# Designing a nanobody against a Lysinibacillus sphaericus S-layer protein

The target is an S-layer homology domain-containing protein from Lysinibacillus sphaericus.

Target sequence: MASAAGFSDVAGNDHEVAINALADAGIINGYADGSFKPNQTINRGQVVKLLGRYLEAQGQEIPADWNSKQRFNDLPVTAEEELVKYAALAKDAGVFNGSNGNLNASQTMQRQQMAVVLVRAIKE

Starting nanobody, numbered sequentially along the chain: QVQLQESGGGSVQAGGSLRLSCVASGSTSGITSTDWYRQAPGKQRELVAGIFIFDLTLYGDFVKGRFTISRDNAKNTVYLQMDSLKPEDTAVYYCAAVVRIGRRSRASYWGHGTQVTVSS

Modelled complex:
Amino acid sequence: MASAAGFSDVAGNDHEVAINALADAGIINGYADGSFKPNQTINRGQVVKLLGRYLEAQGQEIPADWNSKQRFNDLPVTAEEELVKYAALAKDAGVFNGSNGNLNASQTMQRQQMAVVLVRAIKE
Amino acid sequence: QVQLQESGGGSVQAGGSLRLSCVASGSTSGITSTDWYRQAPGKQRELVAGIFIFDLTLYGDFVKGRFTISRDNAKNTVYLQMDSLKPEDTAVYYCAAVVRIGRRSRASYWGHGTQVTVSS
Repeated sequence: MASAAGFSDVAGNDHEVAINALADAGIINGYADGSFKPNQTINRGQVVKLLGRYLEAQGQEIPADWNSKQRFNDLPVTAEEELVKYAALAKDAGVFNGSNGNLNASQTMQRQQMAVVLVRAIKE
Repeated sequence: QVQLQESGGGSVQAGGSLRLSCVASGSTSGITSTDWYRQAPGKQRELVAGIFIFDLTLYGDFVKGRFTISRDNAKNTVYLQMDSLKPEDTAVYYCAAVVRIGRRSRASYWGHGTQVTVSS
């Protein structure tokens, strides 16, 4: 057992405020070694699923037409079920609108950039 | 407090598969993430995979699609499916959980580890 305040590897990071704000809200988490790993890569598909699951946990419903109405040019409704469901929810909620009609699920970013995207998407 | 029990380690030939399990008990409702780490003799402990709230999964770069982390919340169990195993994967594998205990305070709990040995 160990306890720690803050992450061991985000002091001085340009996105430290966003990382800590989401951690304060319980939305993003660090690893058991006390790190956040701000430079670890993730992709937009992972971010979309996280946003969708967050919205569902807040009580929003997956759209009834998730498997019949295509919402992104590069995401057919026959693609990975979780991605299609949560992309539909995030799109209809207005928190993830894509780029030029595309989701770009395989496009990568760093975890510190994910924190910024999540803060922006969740703020009202 | 959280207690973690790993299982599923053992010996396999290269190319084989193993499934590790990590069962959590105690005050498990506060767990925000469960991670797998590994440590080979003479090397630093390294992240293998993590599963976070809202089922975000992240992997160490060396995994390259060979391992899959998953969770069964009904059983308080996190799994690591390891496929296409290589001798380089030989290590003690540790399960670790992070519990949020305050606004910016976290506690980490570690299992005792399970040995994975991959022979050529």

Every structure and binding outcome described here is a computational prediction, not a measurement.

## S33I/F52H

In the nanobody's CDR1, S33 hydrogen-bonds to the backbone of target G30, while F52 in CDR2 rests on target N29 and Y31. Predicted affinity is much lower for this mutant, which has no reliable docking position. Isoleucine cannot make serine's side-chain hydrogen bond and may crowd the target loop, though the histidine could also be responsible.

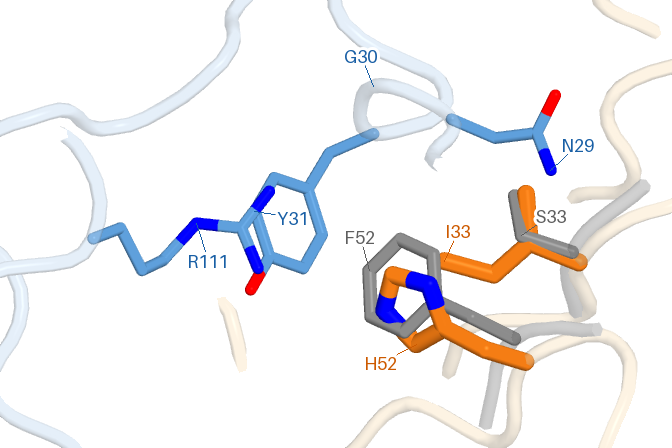
F52H and S33I near target N29, G30 and Y31, with old side chains in gray, new ones in orange and target residues in blue. Here and below, any dashes link polar atoms that lie close in one sampled model; the text counts only contacts that most of the models share.

## T32D/L56F/Y59P/Y109N

T32 hydrogen-bonds to target N29, L56 lies against target L50, the backbone of Y59 bonds to target Q40, and Y109 touches target M1. The mutant is predicted to bind worse than the starting design. Its placement is uncertain, but proline lacks an amide hydrogen and restricts the backbone, so it may disturb the CDR2 edge.

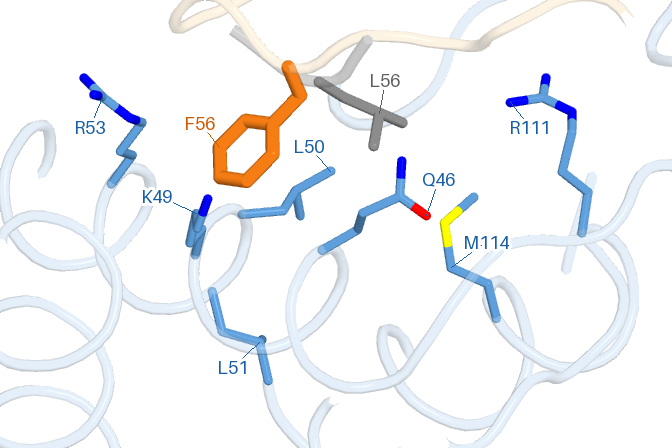
L56F, overlaid on the earlier design's pose, near target Q46, L50 and M114.

## S33G/F54Y

S33 bonds to the backbone of target G30, and F54 in CDR2 sits against target helix residues L50, R53, Y54 and A57. With both replaced, predicted affinity is higher, making this the best design so far.

G33 has no lasting contact. The nanobody's new Y54 stays against target R53 and Y54 and gains a backbone hydrogen bond to R53, while contacts from I53 to target I27 and V98 to target Y31 disappear. Tyrosine may suit this partly polar surface by keeping the ring and adding a hydroxyl, but its effect cannot be separated from the glycine's.

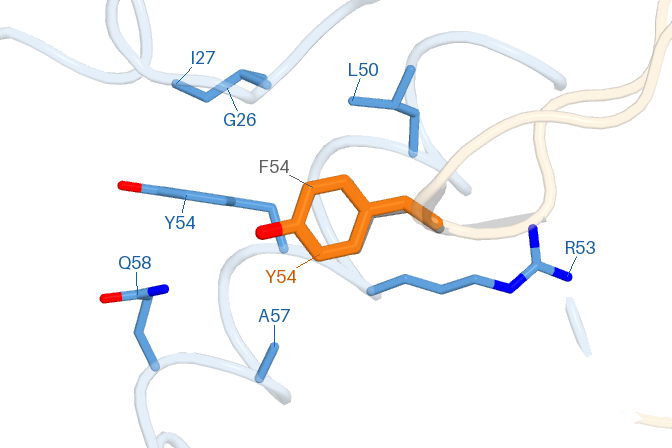
F54Y beside target L50, R53, Y54 and A57.

## A107I/S108A

In CDR3, A107 only grazes target A2 and S3. S108 pairs backbone to backbone with target A2, and both touches target A32 and bonds to its backbone. This mutant is predicted to bind much worse than the best design so far, and its orientation is unresolved. Losing the serine hydroxyl or adding bulk next door could unsettle the contact with A32.

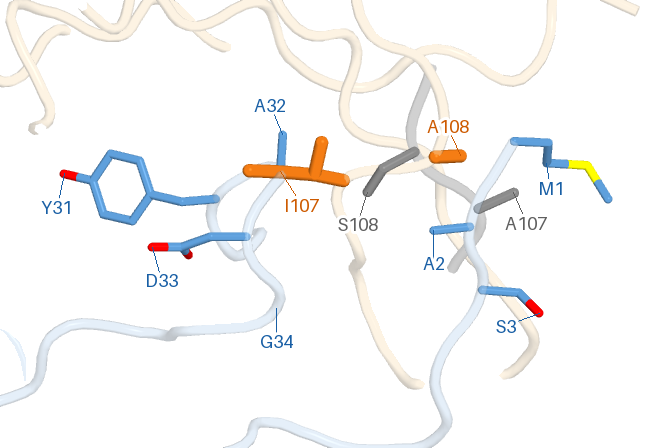
S108A and A107I, overlaid on the earlier pose, near target A2, S3 and A32.

## T32K/D55T/R103K/S105K

T32 bonds to target N29, D55 touches target R53, R103 forms a salt bridge with target D24, and S105 brushes target A4 and A5. Predicted affinity is much lower, with no dependable model of the complex. Removing an acid beside R53 could cost favorable electrostatics, although any of the lysines might contribute.

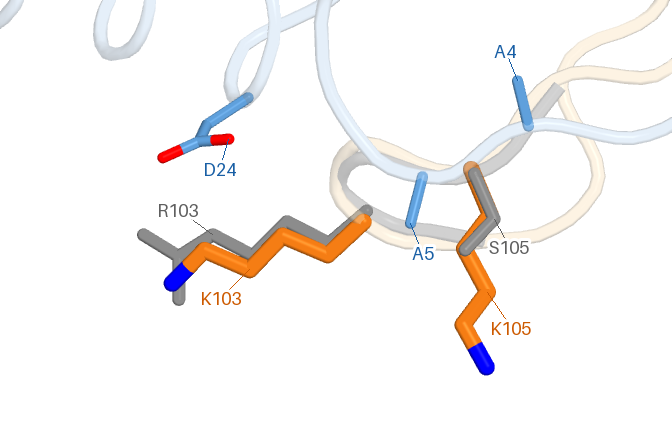
R103K and S105K near target A4, A5 and D24.

## R100Y/Y109Q

R100 in CDR3 lies against target D24 and bonds to its backbone, and Y109 touches target M1. The pair of substitutions is predicted to bind worse. Y100 keeps the backbone bond and reaches target G26, but Q109 makes no steady contact, and R103 loses its salt bridge to D24. Weaker charge pairing and the lost M1 contact are both plausible causes.

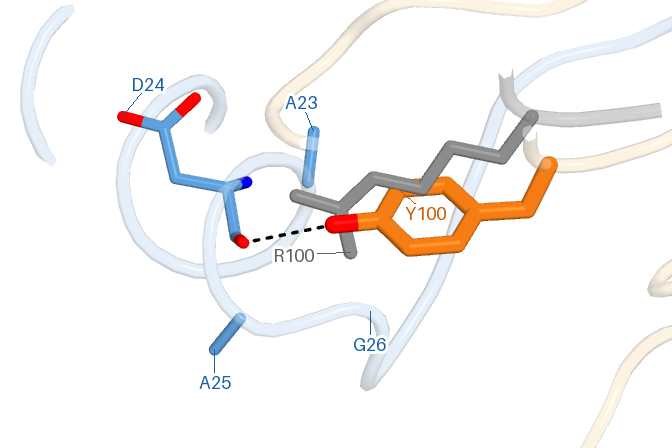
R100Y beside target A23, D24, A25 and G26.

## T32N/L56G

T32 bonds to target N29, while L56 now nestles among target I42, L50 and M114. Here predicted affinity is much lower, and the nanobody cannot be placed reliably. Glycine probably leaves that hydrophobic patch uncovered and loosens CDR2, though the asparagine's share is unknown.

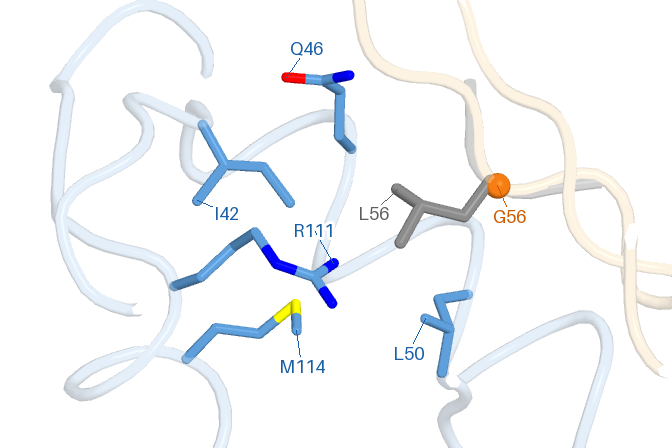
L56G, overlaid on the earlier pose, among target I42, L50 and M114.

## T32I/L58S/G102S/R104S

T32 bonds to target N29, and L58 in CDR2 touches target Q40, I42 and R111. In CDR3, G102 has no steady partner, whereas R104 bonds to the backbone of target G6, touches target N20 and forms a salt bridge with target D24. The mutant is predicted to bind better and becomes the best design so far.

I32 leans on N29, S58 hydrogen-bonds to target Y31, and S102 and S104 contribute little contact. The nanobody's Y54 reaches target A57, L56 meets target Q46, and T57 adds a hydrogen bond to Q46. Meanwhile, R100 no longer lies against D24, and R106 leaves target F7. The smaller residue at 58 may let CDR2 settle closer, outweighing the CDR3 losses, but no substitution is tested alone.

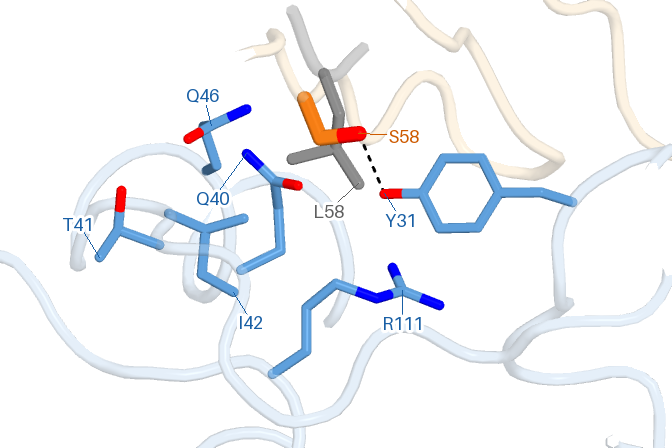
L58S near target Y31, Q40, I42 and R111.

## I32N/I53S/Y54F/S108G

I32 rests on target N29, I53 skims target G26 and I27, and S108 bonds to the backbone of target A32. The nanobody's Y54 covers target L50, R53, Y54 and A57. Predicted affinity is much lower than for the best design so far, and no clear binding position emerges. Phenylalanine at 54 docked in the starting design, so suspicion leans toward the other substitutions, including another removal of the S108 hydroxyl.

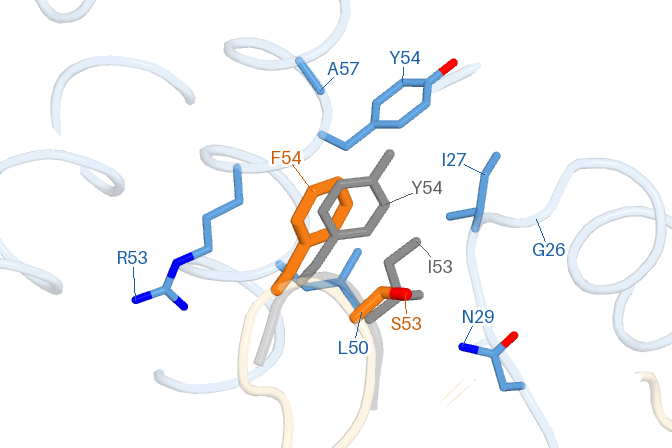
Y54F and I53S, overlaid on the earlier pose, near target I27, L50, R53 and Y54.

## Y54W/D55E/S58H/R100K

The nanobody's Y54 lies along the target helix, and D55 forms a salt bridge with R53 of that helix. S58 bonds to target Y31, and R100 to the backbone of target D24. Together, these substitutions are predicted to bind much worse.

W54 touches target I27 and A57 but leaves L50, R53 and Y54. E55 and K100 have no steady partners, and T57 loses a bond to target Q46, although H58 keeps the Y31 bond and touches target Q40. The larger rings may push CDR2 out of position.

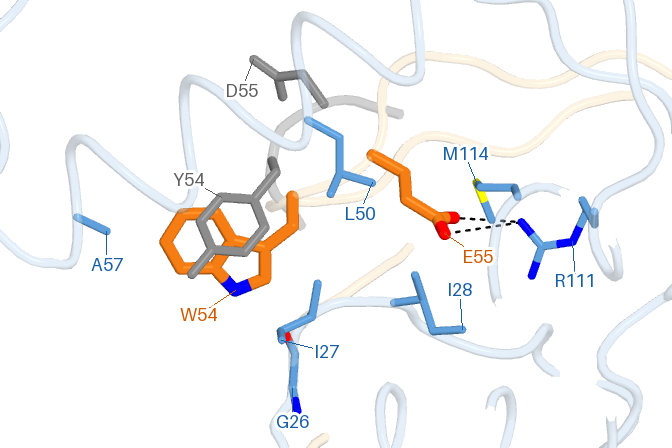
Y54W and D55E near target I27, L50 and A57.

## I32L/G50R/Y54W/Y59W

I32 touches target N29, and G50 in CDR2 lies just within reach of target Y31. The nanobody's Y54 sits on the target helix, and the backbone of Y59 bonds to target Q40. Predicted affinity is again much lower, and the modelled placement is unreliable. An arginine and two tryptophans may add more bulk than CDR2 can accommodate.

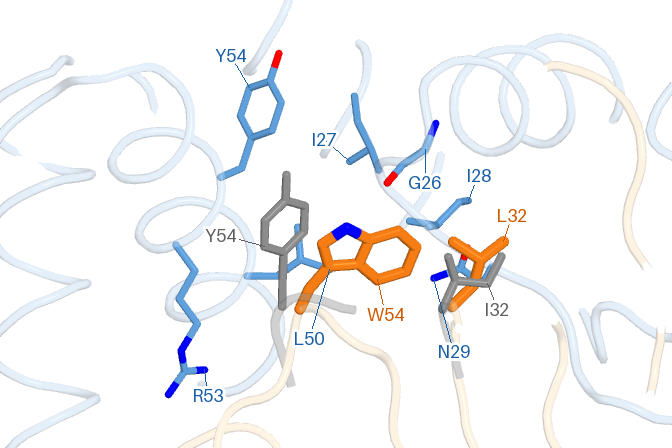
Y54W and I32L, overlaid on the earlier pose, near target I27, N29, L50 and R53.

## D35P/Y54S/L56R/Y59E

D35 in CDR1 touches target Y31 and bonds to the backbone of target A32. In CDR2, Y54 and L56 flank target L50, and Y59 bonds to target Q40. This mutant is predicted to bind much worse and finds no convincing orientation. It removes an aromatic ring from the helix, puts charge into a hydrophobic patch and takes away the D35 carboxylate, any of which could be costly.

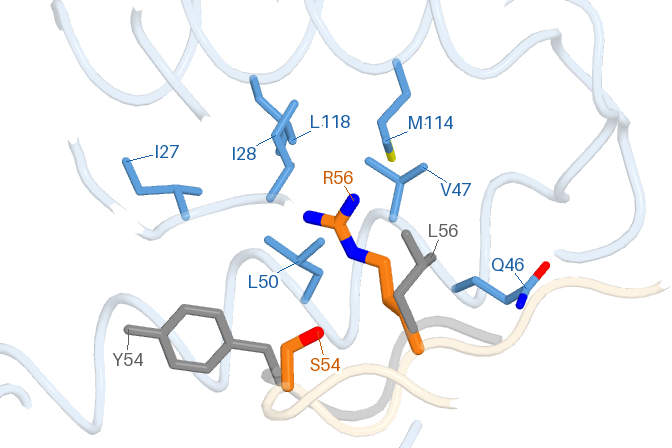
L56R and Y54S, overlaid on the earlier pose, near target Q46, L50 and M114.

## F52N/D55E

F52 rests on target N29 and Y31, and D55 forms a salt bridge with target R53. Predicted affinity is higher, so both substitutions join the best design so far.

N52 hydrogen-bonds to N29, while E55 touches R53 without the salt bridge. Framework Y37 gains contact with target A32, V98 returns to Y31, and R106 bonds to the backbone of target A5. The nanobody's Y54 gives up its R53 hydrogen bond and its contact with target A57. A compact amide may match N29 better than a ring does. E55 also appeared in a mutant with much lower predicted affinity, so its own effect is unclear.

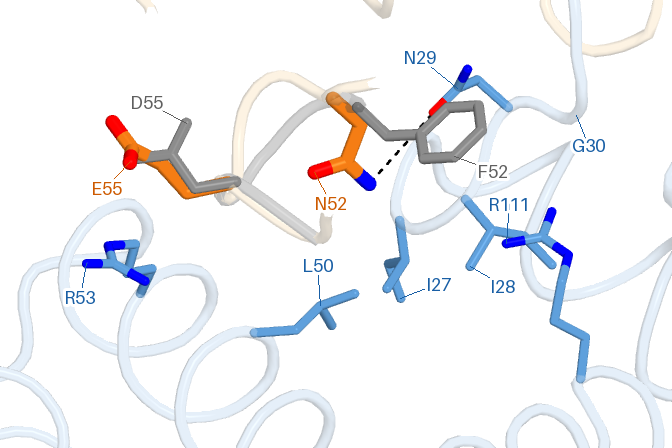
F52N and D55E near target N29 and R53.

## I32S/Y54N/Y59F/R103K

I32 touches target N29, and the nanobody's Y54 now spans target I27, L50, R53 and Y54. Y59 is only in light contact with target Q40, and R103 lies against target D24. The mutant is predicted to bind much worse.

F59 makes a backbone bond to Q40 and K103 still touches D24, but S32 and N54 scarcely reach their partners. The N52 bond to N29 and the Y37 contact against target A32 are lost too. The smaller side chains probably leave gaps.

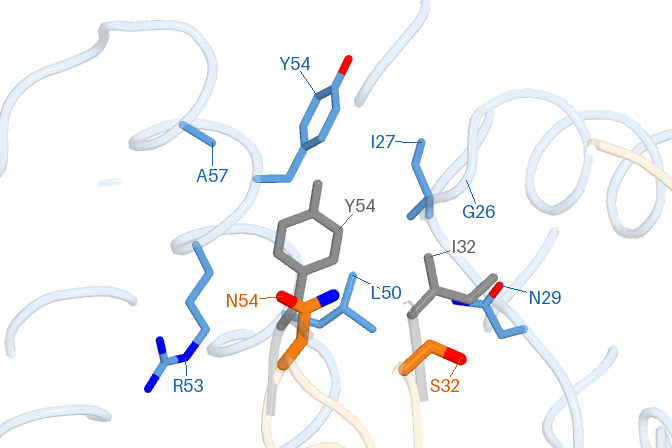
Y54N and I32S near target I27, N29, L50 and R53.

## Y59W/R103M/S104M/R106L

Y59 grazes target Q40, R103 touches target D24, S104 brushes target A4, A5 and D24, and R106 bonds to the backbone of A5. With these replaced, predicted affinity is much lower. W59 makes a backbone bond to Q40 and R100 gains one to target A23, but the new CDR3 residues hardly meet the target. Hydrophobic side chains seem poor replacements for arginines near an acid and exposed backbone.

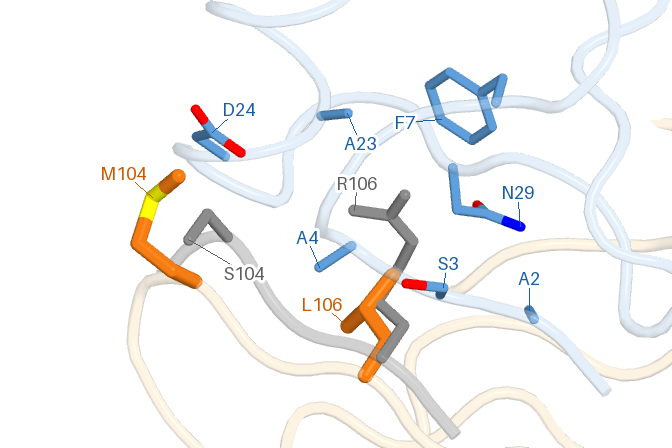
S104M and R106L near target A4, F7 and D24.

## G33L/D35Y

G33 lies lightly against target N29, and D35 touches target Y31 and bonds to the backbone of target A32. This mutant is predicted to bind much worse, with no trustworthy docking position. As with S33I, a large residue at 33 may crowd the target loop, and tyrosine at 35 could add to the crowding.

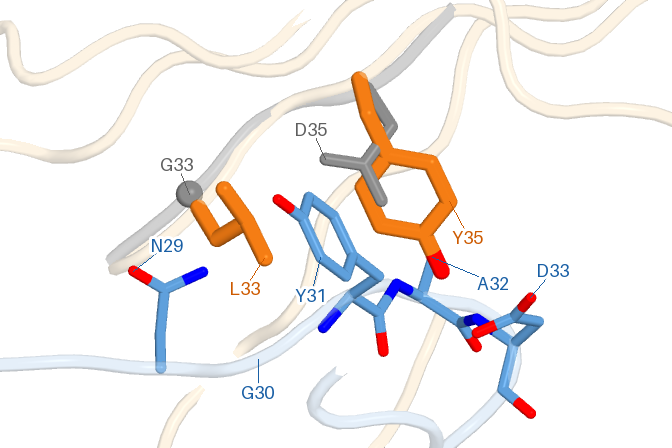
D35Y and G33L, overlaid on the earlier pose, along target N29, G30, Y31 and A32.

## I53E/Y54M

I53 just reaches target G26, while the nanobody's Y54 spans target I27, L50, R53 and Y54. Predicted affinity is much lower, and the arrangement of the complex is uncertain. Flexible methionine may not replace a flat ring, and glutamate may be unwelcome near hydrophobic I27.

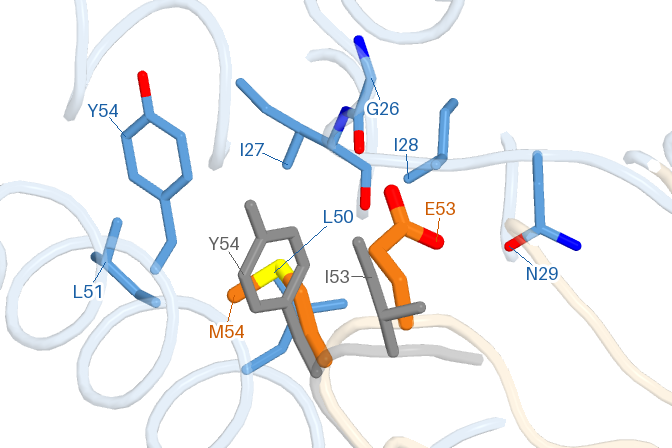
Y54M and I53E, overlaid on the earlier pose, near target G26, I27, L50 and Y54.

## What this target wants from a binder

The best design overall carries T32I/S33G/F52N/F54Y/D55E/L58S/G102S/R104S. It is predicted to bind much better than the starting nanobody, and its interface is modelled with moderate confidence.

Final sequence: QVQLQESGGGSVQAGGSLRLSCVASGSTSGIIGTDWYRQAPGKQRELVAGINIYELTSYGDFVKGRFTISRDNAKNTVYLQMDSLKPEDTAVYYCAAVVRISRSSRASYWGHGTQVTVSS

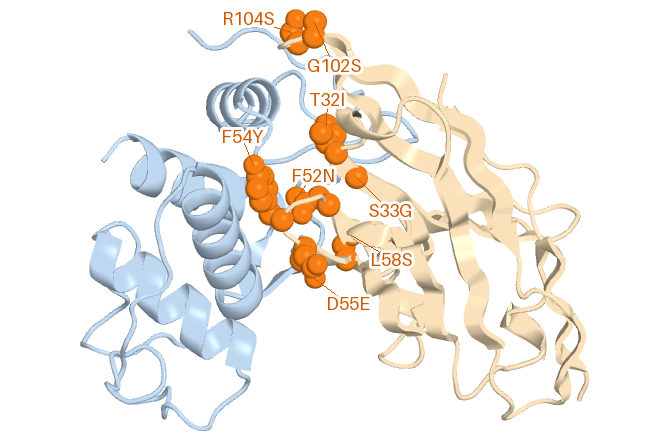
The final complex, with the target in pale blue, the nanobody in pale orange and side chains that differ from the start as orange spheres.

Substitutions were always made in groups, so preferences at individual positions are inferences. Against the target's helices, the predictions favor tyrosine at nanobody position 54, leucine at 56 over target L50 and M114, T57 bonding to target Q46, and an acidic residue at 55 beside target R53.

Along the target loop from N29 to D33, they favor a compact fit: isoleucine at 32, glycine at 33, and small hydrogen-bonding residues at 35, 52, 58 and 108. Framework Y37, L47 and W110, with V98 in CDR3, supply the surrounding packing. Elsewhere in CDR3, they favor keeping R100 and R103 near target D24 and R106 near the backbone of target A5, while R104 appears dispensable.

The predictions argue against bulk at 33, 35 or 50, tryptophan or nonaromatic residues at 54, glycine or charge at 56, loss of the S108 hydroxyl, and hydrophobic replacements for the remaining CDR3 arginines at this interface.